Biochemist: The surface this minibinder is to cover is a patch of strands and adjoining loops on an AA1-like domain-containing protein from Xylariales.

The target sequence is: MRNSQAILKSLLLAATIAGTATALPANQTGIDEPEINAGWTFEAFSDGSCRINIHNAVGNINQPCTALPEQAFSYRFTSTTDPATGASFALNLFSSEGCQNRILTDDGKNGNCNTVLYESYNVVVS

The starting binder is: QSDKEILLELMQQALDAVDENDPDYPELKKEYEEFKKELEKAPEDEKSMRKFYKKVWKIYKKYIEPRMNQ

Predicted complex (target, then binder):
């Protein structure tokens, strides 16, 4: 009755909020990212229901790999779309502080609270 | 959905992810039952619930992360 497929189904359910995952380099220090006419917001929480906020970020360019101040269990992410190019931002979440082991990608099309265990994130143009 | 409901769901997912014949299953099952018992008694305030979230994180790192394809 129980099997390894339950973990895979749970991860796939969390991934249903993520678009196509194409990893850009997690560390882009010292190099400006392409600018687009779009923005994003990210909120990280230490509970599973988006109630205990531990980190907030807002941007209009990529966010390099960023570790959370503590283990995170939920988030909200939104991204707008550049009307001229159709480009926007995607959030990647990782199970390690160094943006290793990507567990999902979120295109920011809905701003719903999502329950997922992660330690670091980045934001990339998508 | 309350913290207790989410925490129990996460722990149930962890238990379901490990085969009953896995050598680690008996210990995980014991940790699950102890977690559930203590969670049911706990007050649902921020400080108390954070302790349980940290316990879930440790369970995932011990049992789930090693079994996931990275």

Structural biologist: All the structures and binding effects we discuss are computed, not measured. Mutations are always in the binder, which starts without a reliably predicted position on the target.

Biochemist: The first trial is p.Tyr53Ile in helix 3, where no contacts can yet be assigned. Should I prioritize it?

Structural biologist: No, predicted binding falls. The binder still has no dependable placement, so contacts cannot explain why.

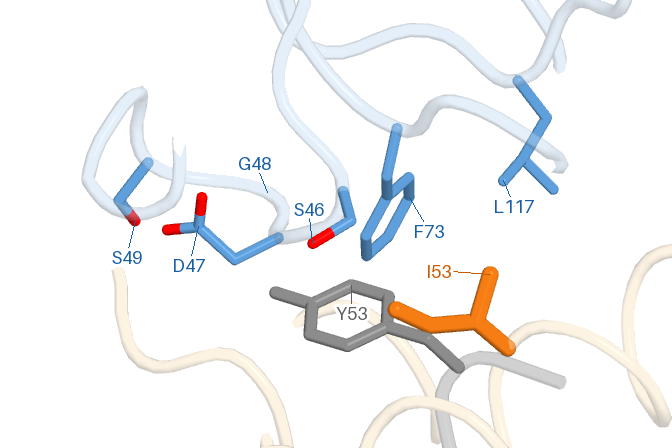
The p.Tyr53Ile site, with the old side chain gray, the new one orange, and target residues including Asp47, Gly48 and Phe73 blue. Throughout, dashed lines are the polar contacts of just the one model drawn; the discussion ignores those that don't recur across predictions.

Biochemist: Tyr60, also in helix 3, has no assigned partners either. How should p.Tyr60Phe compare with the start?

Structural biologist: Binding is likely improved, and this becomes the best design so far. The binder now docks convincingly, with Phe60 against target Leu12, Ser95 and Leu117. Removing the hydroxyl may make the ring easier to bury beside the leucines.

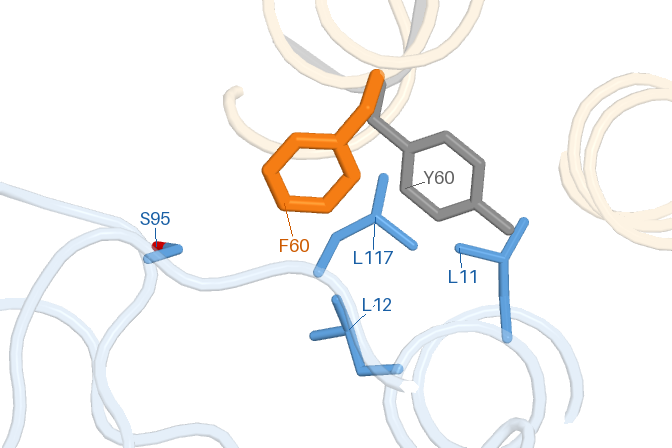
The p.Tyr60Phe site with target Leu11, Leu12, Ser95 and Leu117.

Biochemist: What do you expect from p.Gln13Phe, p.Glu46Tyr, p.Phe60Val and p.Lys61His together?

Structural biologist: Gln13 in helix 1 touches target Leu11. In helix 3, Glu46 touches target Ile52, Phe60 sits as described, and Lys61 bonds to the backbone of target Ser95 and forms a salt bridge with target Glu119. Predicted binding is greatly diminished, with no reliable docking. Losing the ring and the positive charge could both matter, but neither is isolated.

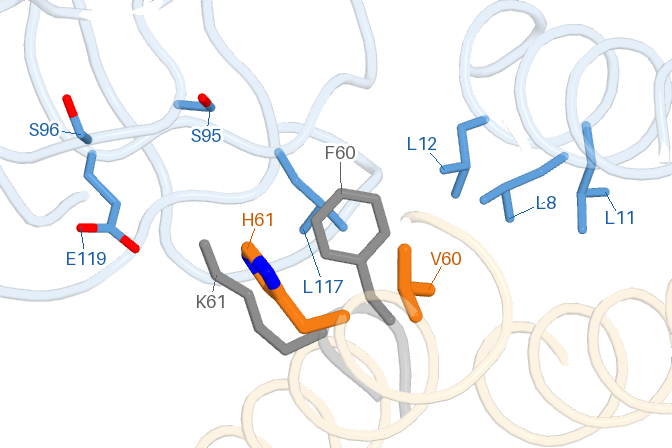
The p.Phe60Val and p.Lys61His sites with target Leu12, Ser95, Leu117 and Glu119.

Biochemist: Should I prioritize p.Arg50Lys, p.Phe52Met, p.Phe60Tyr and p.Met68Leu, all in helix 3?

Structural biologist: Arg50 pairs with target Glu70, Phe52 has no consistent partner, and Phe60 and Met68 share target Leu12. I would deprioritize the set, as modelled binding falls. Lys50 keeps the salt bridge, Tyr60 meets target Leu11 and Leu117, and Leu68 reaches target Gln5, Leu8 and Lys9. Binder Glu65 loses its hydrogen bond to target Asn101, which may contribute alongside the restored hydroxyl.

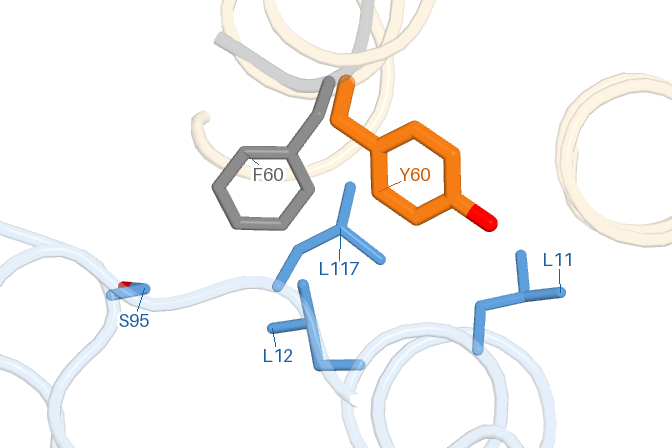
The p.Phe60Tyr site with target Leu11, Leu12, Ser95 and Leu117.

Biochemist: How should p.Asp3Thr, p.Leu10Phe, p.Asp16Ala and p.Ile64Val compare with the best design so far?

Structural biologist: In helix 1, Asp3 pairs with target Arg51 near the like-charged target Asp47, Leu10 rests on target Leu117, and Asp16 grazes target Ile7. Ile64 in helix 3 meets target Leu8 and Leu11. Binding is predicted to be severely impaired, and the placement becomes uncertain. Crowding by Phe10 or the missing salt bridge might be responsible.

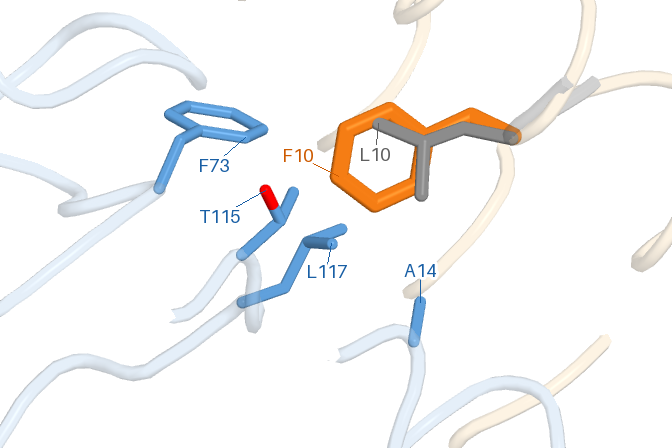
The p.Leu10Phe variant laid onto the earlier pose, with target Phe73, Thr115 and Leu117.

Biochemist: Trp57 in helix 3 lies against target Gln71, Phe73, Leu117, Tyr118 and Glu119, hydrogen-bonding to the last. What is the expected outcome of p.Trp57Phe?

Structural biologist: Much better predicted binding, so it is carried forward. Phe57 keeps all those neighbours without the hydrogen bond. Binder Arg50 gains bonds to the backbones of target Ser46 and Gln71, and Lys61 to target Ser96, although Gln1 loses its bond to target Ser49. The smaller ring may let the helix seat better.

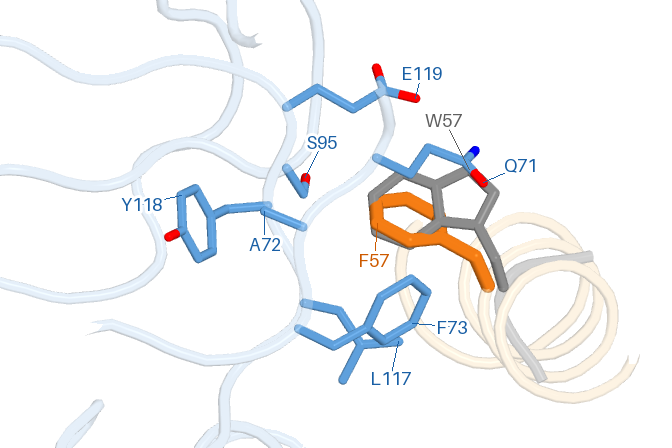
The p.Trp57Phe site with target Gln71, Phe73, Leu117, Tyr118 and Glu119.

Biochemist: Glu65, late in helix 3, hydrogen-bonds to target Ser95, Ser96 and Asn101. Is p.Glu65Ala a priority?

Structural biologist: No, computed binding falls sharply, and the binder has no convincing placement. Alanine's methyl group cannot accept hydrogen bonds, which suggests that the carboxylate anchors this end of the helix to the target's loops.

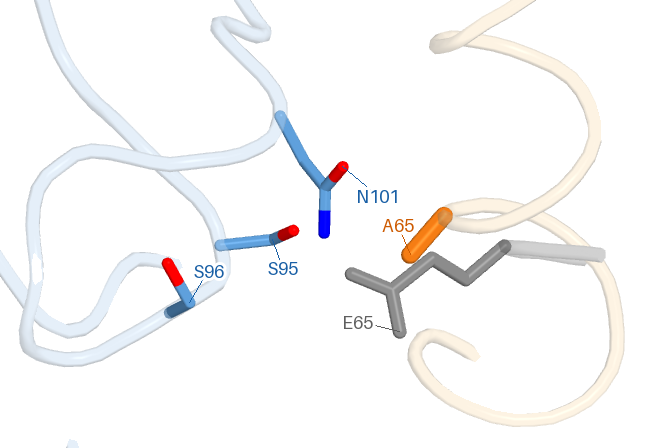
The p.Glu65Ala site with target Ser95, Ser96 and Asn101.

Biochemist: Asp19, in a binder loop, just brushes target Met1. Give me the expected comparison for p.Asp19His.

Structural biologist: Likely comparable to the best design so far, and it is not kept. His19 lies against target Met1 and Arg2 and bonds to the latter's backbone, but contacts at this chain end apparently add little.

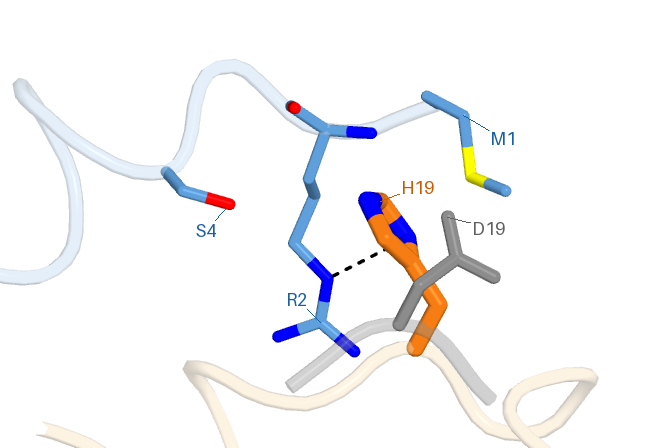
The p.Asp19His site with target Met1, Arg2 and Ser4.

Biochemist: Asn69, at the end of helix 3, grazes target Asn101. What do you expect from p.Asn69Tyr?

Structural biologist: Probably unchanged binding, so Asn69 stays. The tyrosine rests on target Asn101 and bonds to the backbone of target Arg102, while Met68 gains target Leu8. These extra contacts bring no clear predicted benefit.

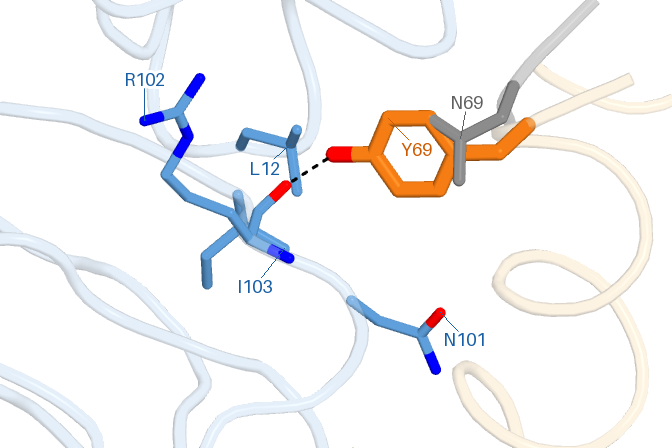
The p.Asn69Tyr site with target Asn101, Arg102 and Ile103.

Biochemist: Should I prioritize p.Ile6Leu, p.Leu10Phe, p.Glu20Gln and p.Phe57Leu?

Structural biologist: Ile6 in helix 1 touches target Gly48, Leu10 touches target Leu117, loop residue Glu20 has no lasting partner, and Phe57 covers the patch around target Phe73. No, predicted binding drops steeply, and reliable docking disappears. Leucine may cover that patch less well than a flat ring, though p.Leu10Phe has now appeared in two heavy losses.

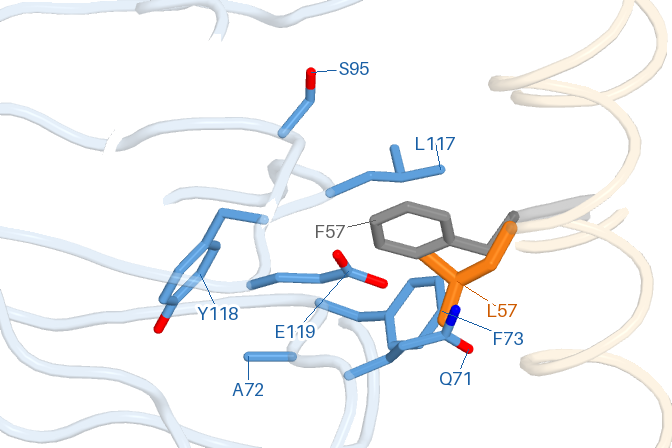
The p.Phe57Leu variant laid onto the earlier pose, with target Phe73, Leu117 and Tyr118.

Biochemist: How should p.Asp16Asn, p.Arg50Lys, p.Phe60Val and p.Arg67Lys compare?

Structural biologist: Asp16 now has a salt bridge and a backbone hydrogen bond with target Arg2. Arg50 holds target Ser46, Glu70 and Gln71, Phe60 meets target Leu11, Ser95 and Leu117, and Arg67 in helix 3 has no regular partner. Expected binding is badly impaired. The binder shifts: Asn16 disengages, Lys50 keeps only the salt bridge, Val60 scarcely reaches target Leu117, and Glu65 loses target Ser96. Valine may be too short, though it is not tested alone.

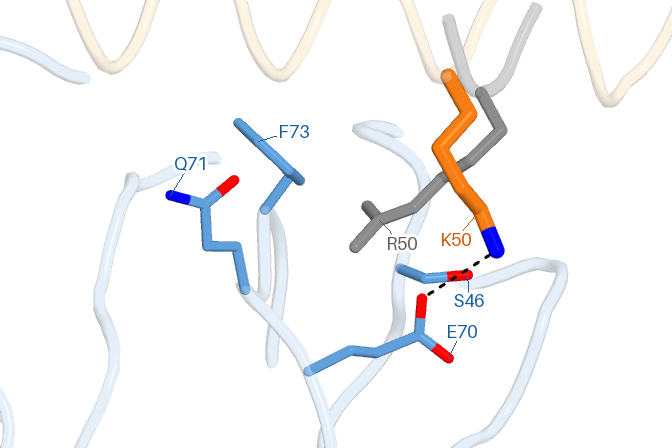
The p.Arg50Lys site with target Ser46, Glu70 and Gln71.

Biochemist: What is expected of p.Asp16Gln alone, given the aspartate's pairing with target Arg2?

Structural biologist: Predicted binding is about unchanged, and the mutation is not adopted. The binder moves, Gln16 has no stable contact, and Met68 picks up target Thr16. That salt bridge seems dispensable.

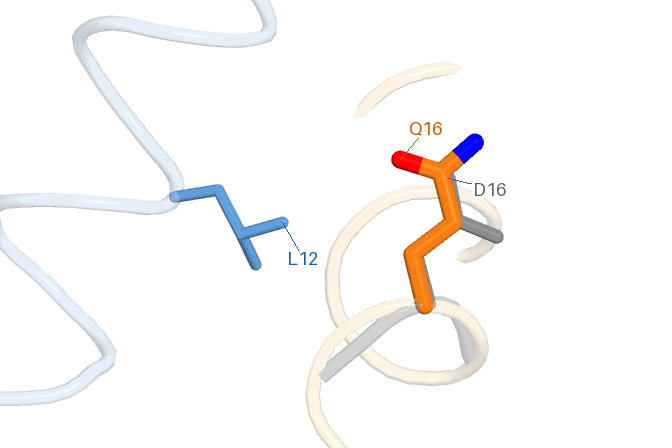
The p.Asp16Gln site near target Leu12, with the old binder laid onto the new pose.

Biochemist: Would you prioritize p.Ser2Thr, p.Met11Leu, p.Arg50His and p.Ile64Val?

Structural biologist: Ser2 in the opening loop and Met11 in helix 1 lack consistent target contacts. Arg50 engages target Ser46, Glu70 and Gln71, and Ile64 touches target Leu11. Yes, predicted binding rises, and all four are carried forward. His50 hydrogen-bonds to target Glu70, while the other three make no lasting contact. The contacts do not explain the gain, and no single mutation can take the credit.

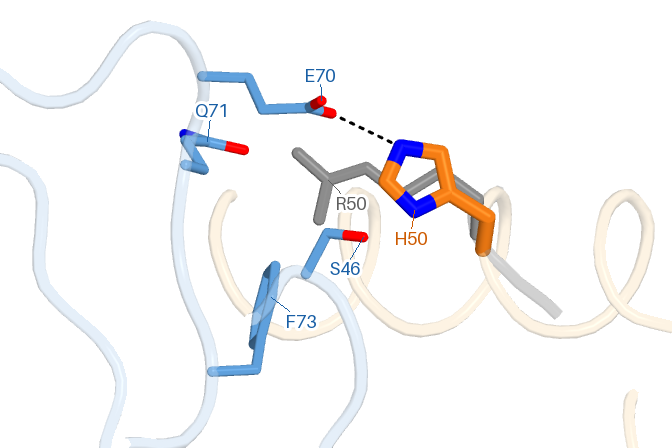
The p.Arg50His site with target Ser46, Glu70 and Gln71.

Biochemist: Phe57 still spans target Gln71, Phe73 and Leu117 through Glu119. How should p.Phe57Ala compare with the best design so far?

Structural biologist: Binding is predicted to be far weaker. Ala57 touches only target Phe73. The binder shifts, bringing Leu10 and Val56 onto that ring, while Leu10 leaves target Thr115 and Leu117 and Glu65 loses target Ser96. The bulk of Phe57 probably keeps the interface aligned.

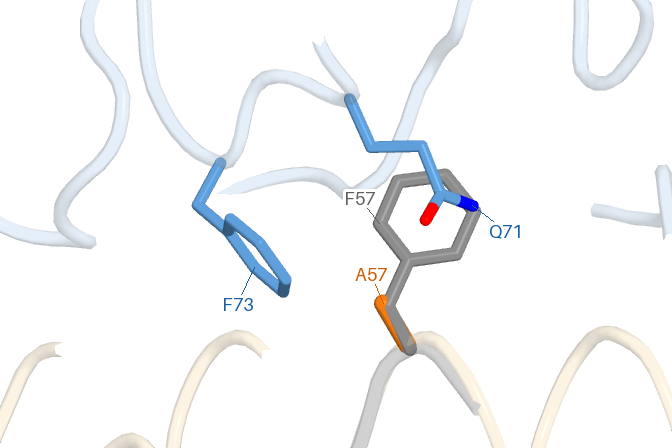
The p.Phe57Ala site near target Gln71 and Phe73, with the old binder laid onto the new pose.

Biochemist: Glu27 in helix 2 has no regular target partner. What do you expect from p.Glu27Ala?

Structural biologist: Probably unchanged binding, so it is left out. Ala27 also stays clear of the target, which may be why. Elsewhere, Gln13 gains a bond to target Leu11 and Met68 reaches target Gln5 and Leu8, without evident benefit.

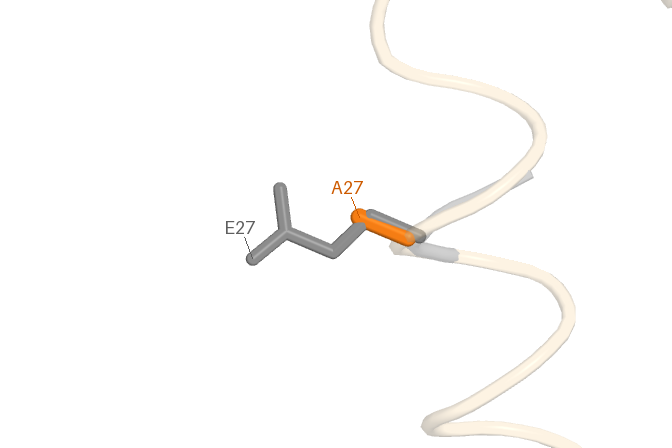
The p.Glu27Ala site, with no target residue near enough to draw.

Biochemist: Gln13 has no persistent target contact in the best design so far. Should I prioritize p.Gln13Leu?

Structural biologist: No, modelled binding falls. Leu13 does settle against target Leu11, a reasonable hydrophobic pairing, so the contacts leave this loss unexplained.

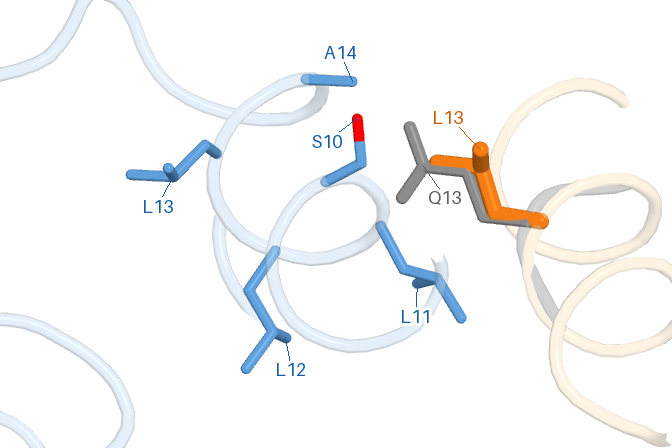
The p.Gln13Leu site with target Ser10, Leu11 and Leu12.

Biochemist: Give me the expected comparison for p.Glu46Leu, p.His50Leu, p.Tyr53Lys and p.Val64Tyr.

Structural biologist: Glu46 touches target Ile52, His50 bonds to target Glu70, and Val64 has no steady partner. Tyr53 lies against target Asp47, Gly48 and Phe73, bonding to the glycine's backbone. Predicted binding is greatly impaired, with no trustworthy docking. Losing the ring at 53 and the hydrogen bond at 50 is a plausible cause, but the effects cannot be separated.

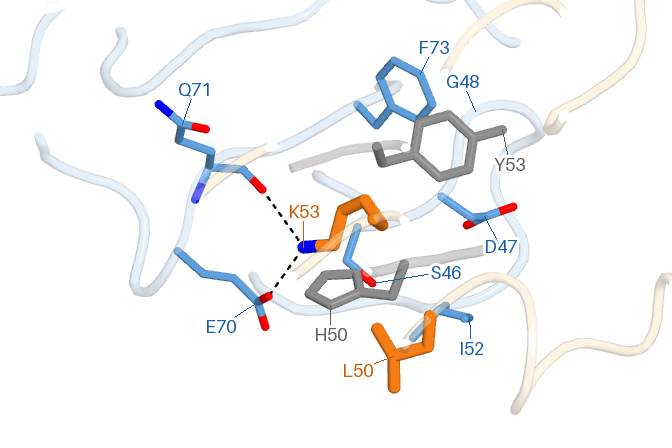
The p.Tyr53Lys and p.His50Leu sites with target Asp47, Gly48, Glu70 and Phe73.

Biochemist: What is the expected outcome of p.Gln1Phe, p.Asp19Gly, p.Lys54Glu and p.Glu65Lys?

Structural biologist: Gln1 grazes target Ser49, Asp19 has no lasting contact, Lys54 in helix 3 brushes target Gln71 and Phe73, and Glu65 holds target Ser95, Ser96 and Asn101. Computed binding is much diminished. The binder moves, with Phe1 on target Met1 and Gln5 and Lys65 paired with target Glu119. Leu10 loses target Thr115 and Leu117, and Phe57 loses target Tyr118. The new salt bridge probably cannot replace the glutamate's hydrogen bonds, consistent with the alanine trial at 65.

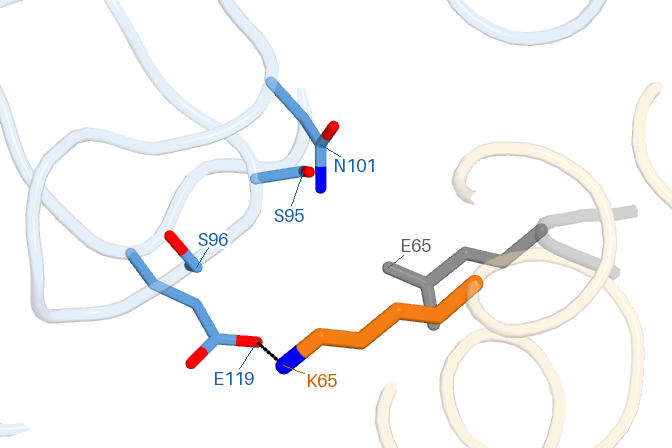
The p.Glu65Lys site with target Ser95, Ser96, Asn101 and Glu119.

Biochemist: Tyr53 sits between target Asp47, Gly48 and Phe73. Should I prioritize p.Tyr53Leu alone?

Structural biologist: No, predicted binding falls a long way, and the binder cannot be placed reliably. Like isoleucine earlier, leucine is hydrophobic but lacks both the ring and the hydroxyl. Either or both may be what this site needs.

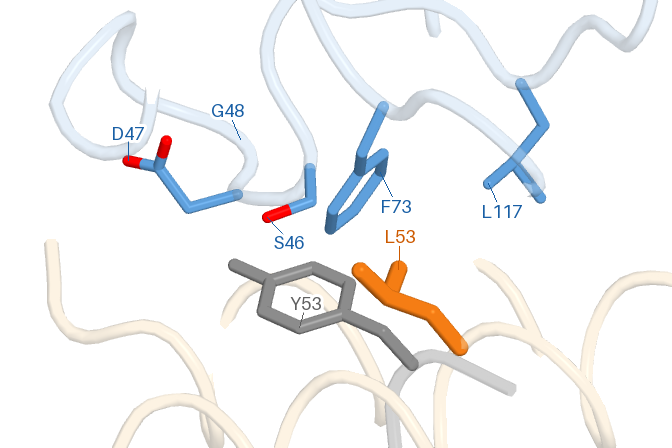
The p.Tyr53Leu site with target Asp47, Gly48 and Phe73.

Biochemist: Which design is best overall?

Structural biologist: The one carrying p.Ser2Thr, p.Met11Leu, p.Arg50His, p.Trp57Phe, p.Tyr60Phe and p.Ile64Val. It has a confidently modelled interface and is predicted to bind far better than the start.

Its sequence is: QTDKEILLELLQQALDAVDENDPDYPELKKEYEEFKKELEKAPEDEKSMHKFYKKVFKIFKKYVEPRMNQ

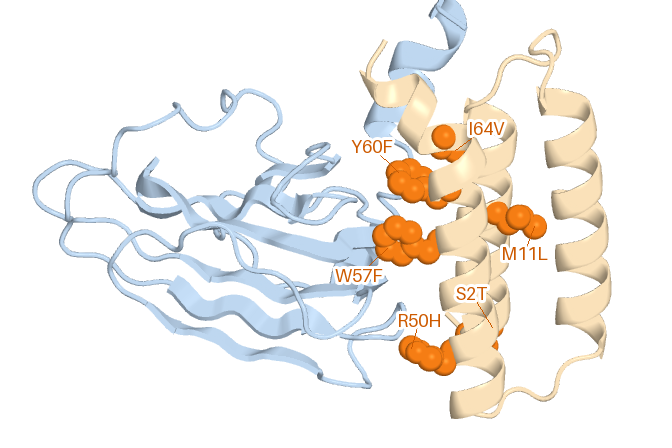
The whole final complex, with the target pale blue, the binder pale orange and side chains that differ from the start as orange spheres.

Biochemist: So what does this target want from a binder?

Structural biologist: The predictions favor an aromatic face on helix 3: Tyr53 against target Gly48 and Phe73, Phe57 across the strands bearing target Phe73 and Leu117, and Phe60 beside target Ser95 and Leu117. Phenylalanine does better than tryptophan at 57 and tyrosine at 60.

Polar contacts flank that face. Glu65, bonding to target Ser95, Ser96 and Asn101, has the clearest support. Lys61 pairs with target Glu119, His50 bonds to target Glu70, and Glu46 rests on target Ile52. Helix 1 adds aliphatic packing from Ile6 and Leu10 and a salt bridge from Asp3 to target Arg51. Apart from Glu65, these positions change only in combinations, so their preferences are less certain.

The predictions argue against aliphatic replacements at 53, a tiny side chain at 57, leucine at 13 and removing the carboxylate at 65. They show no clear reward for simply adding contacts around the rim.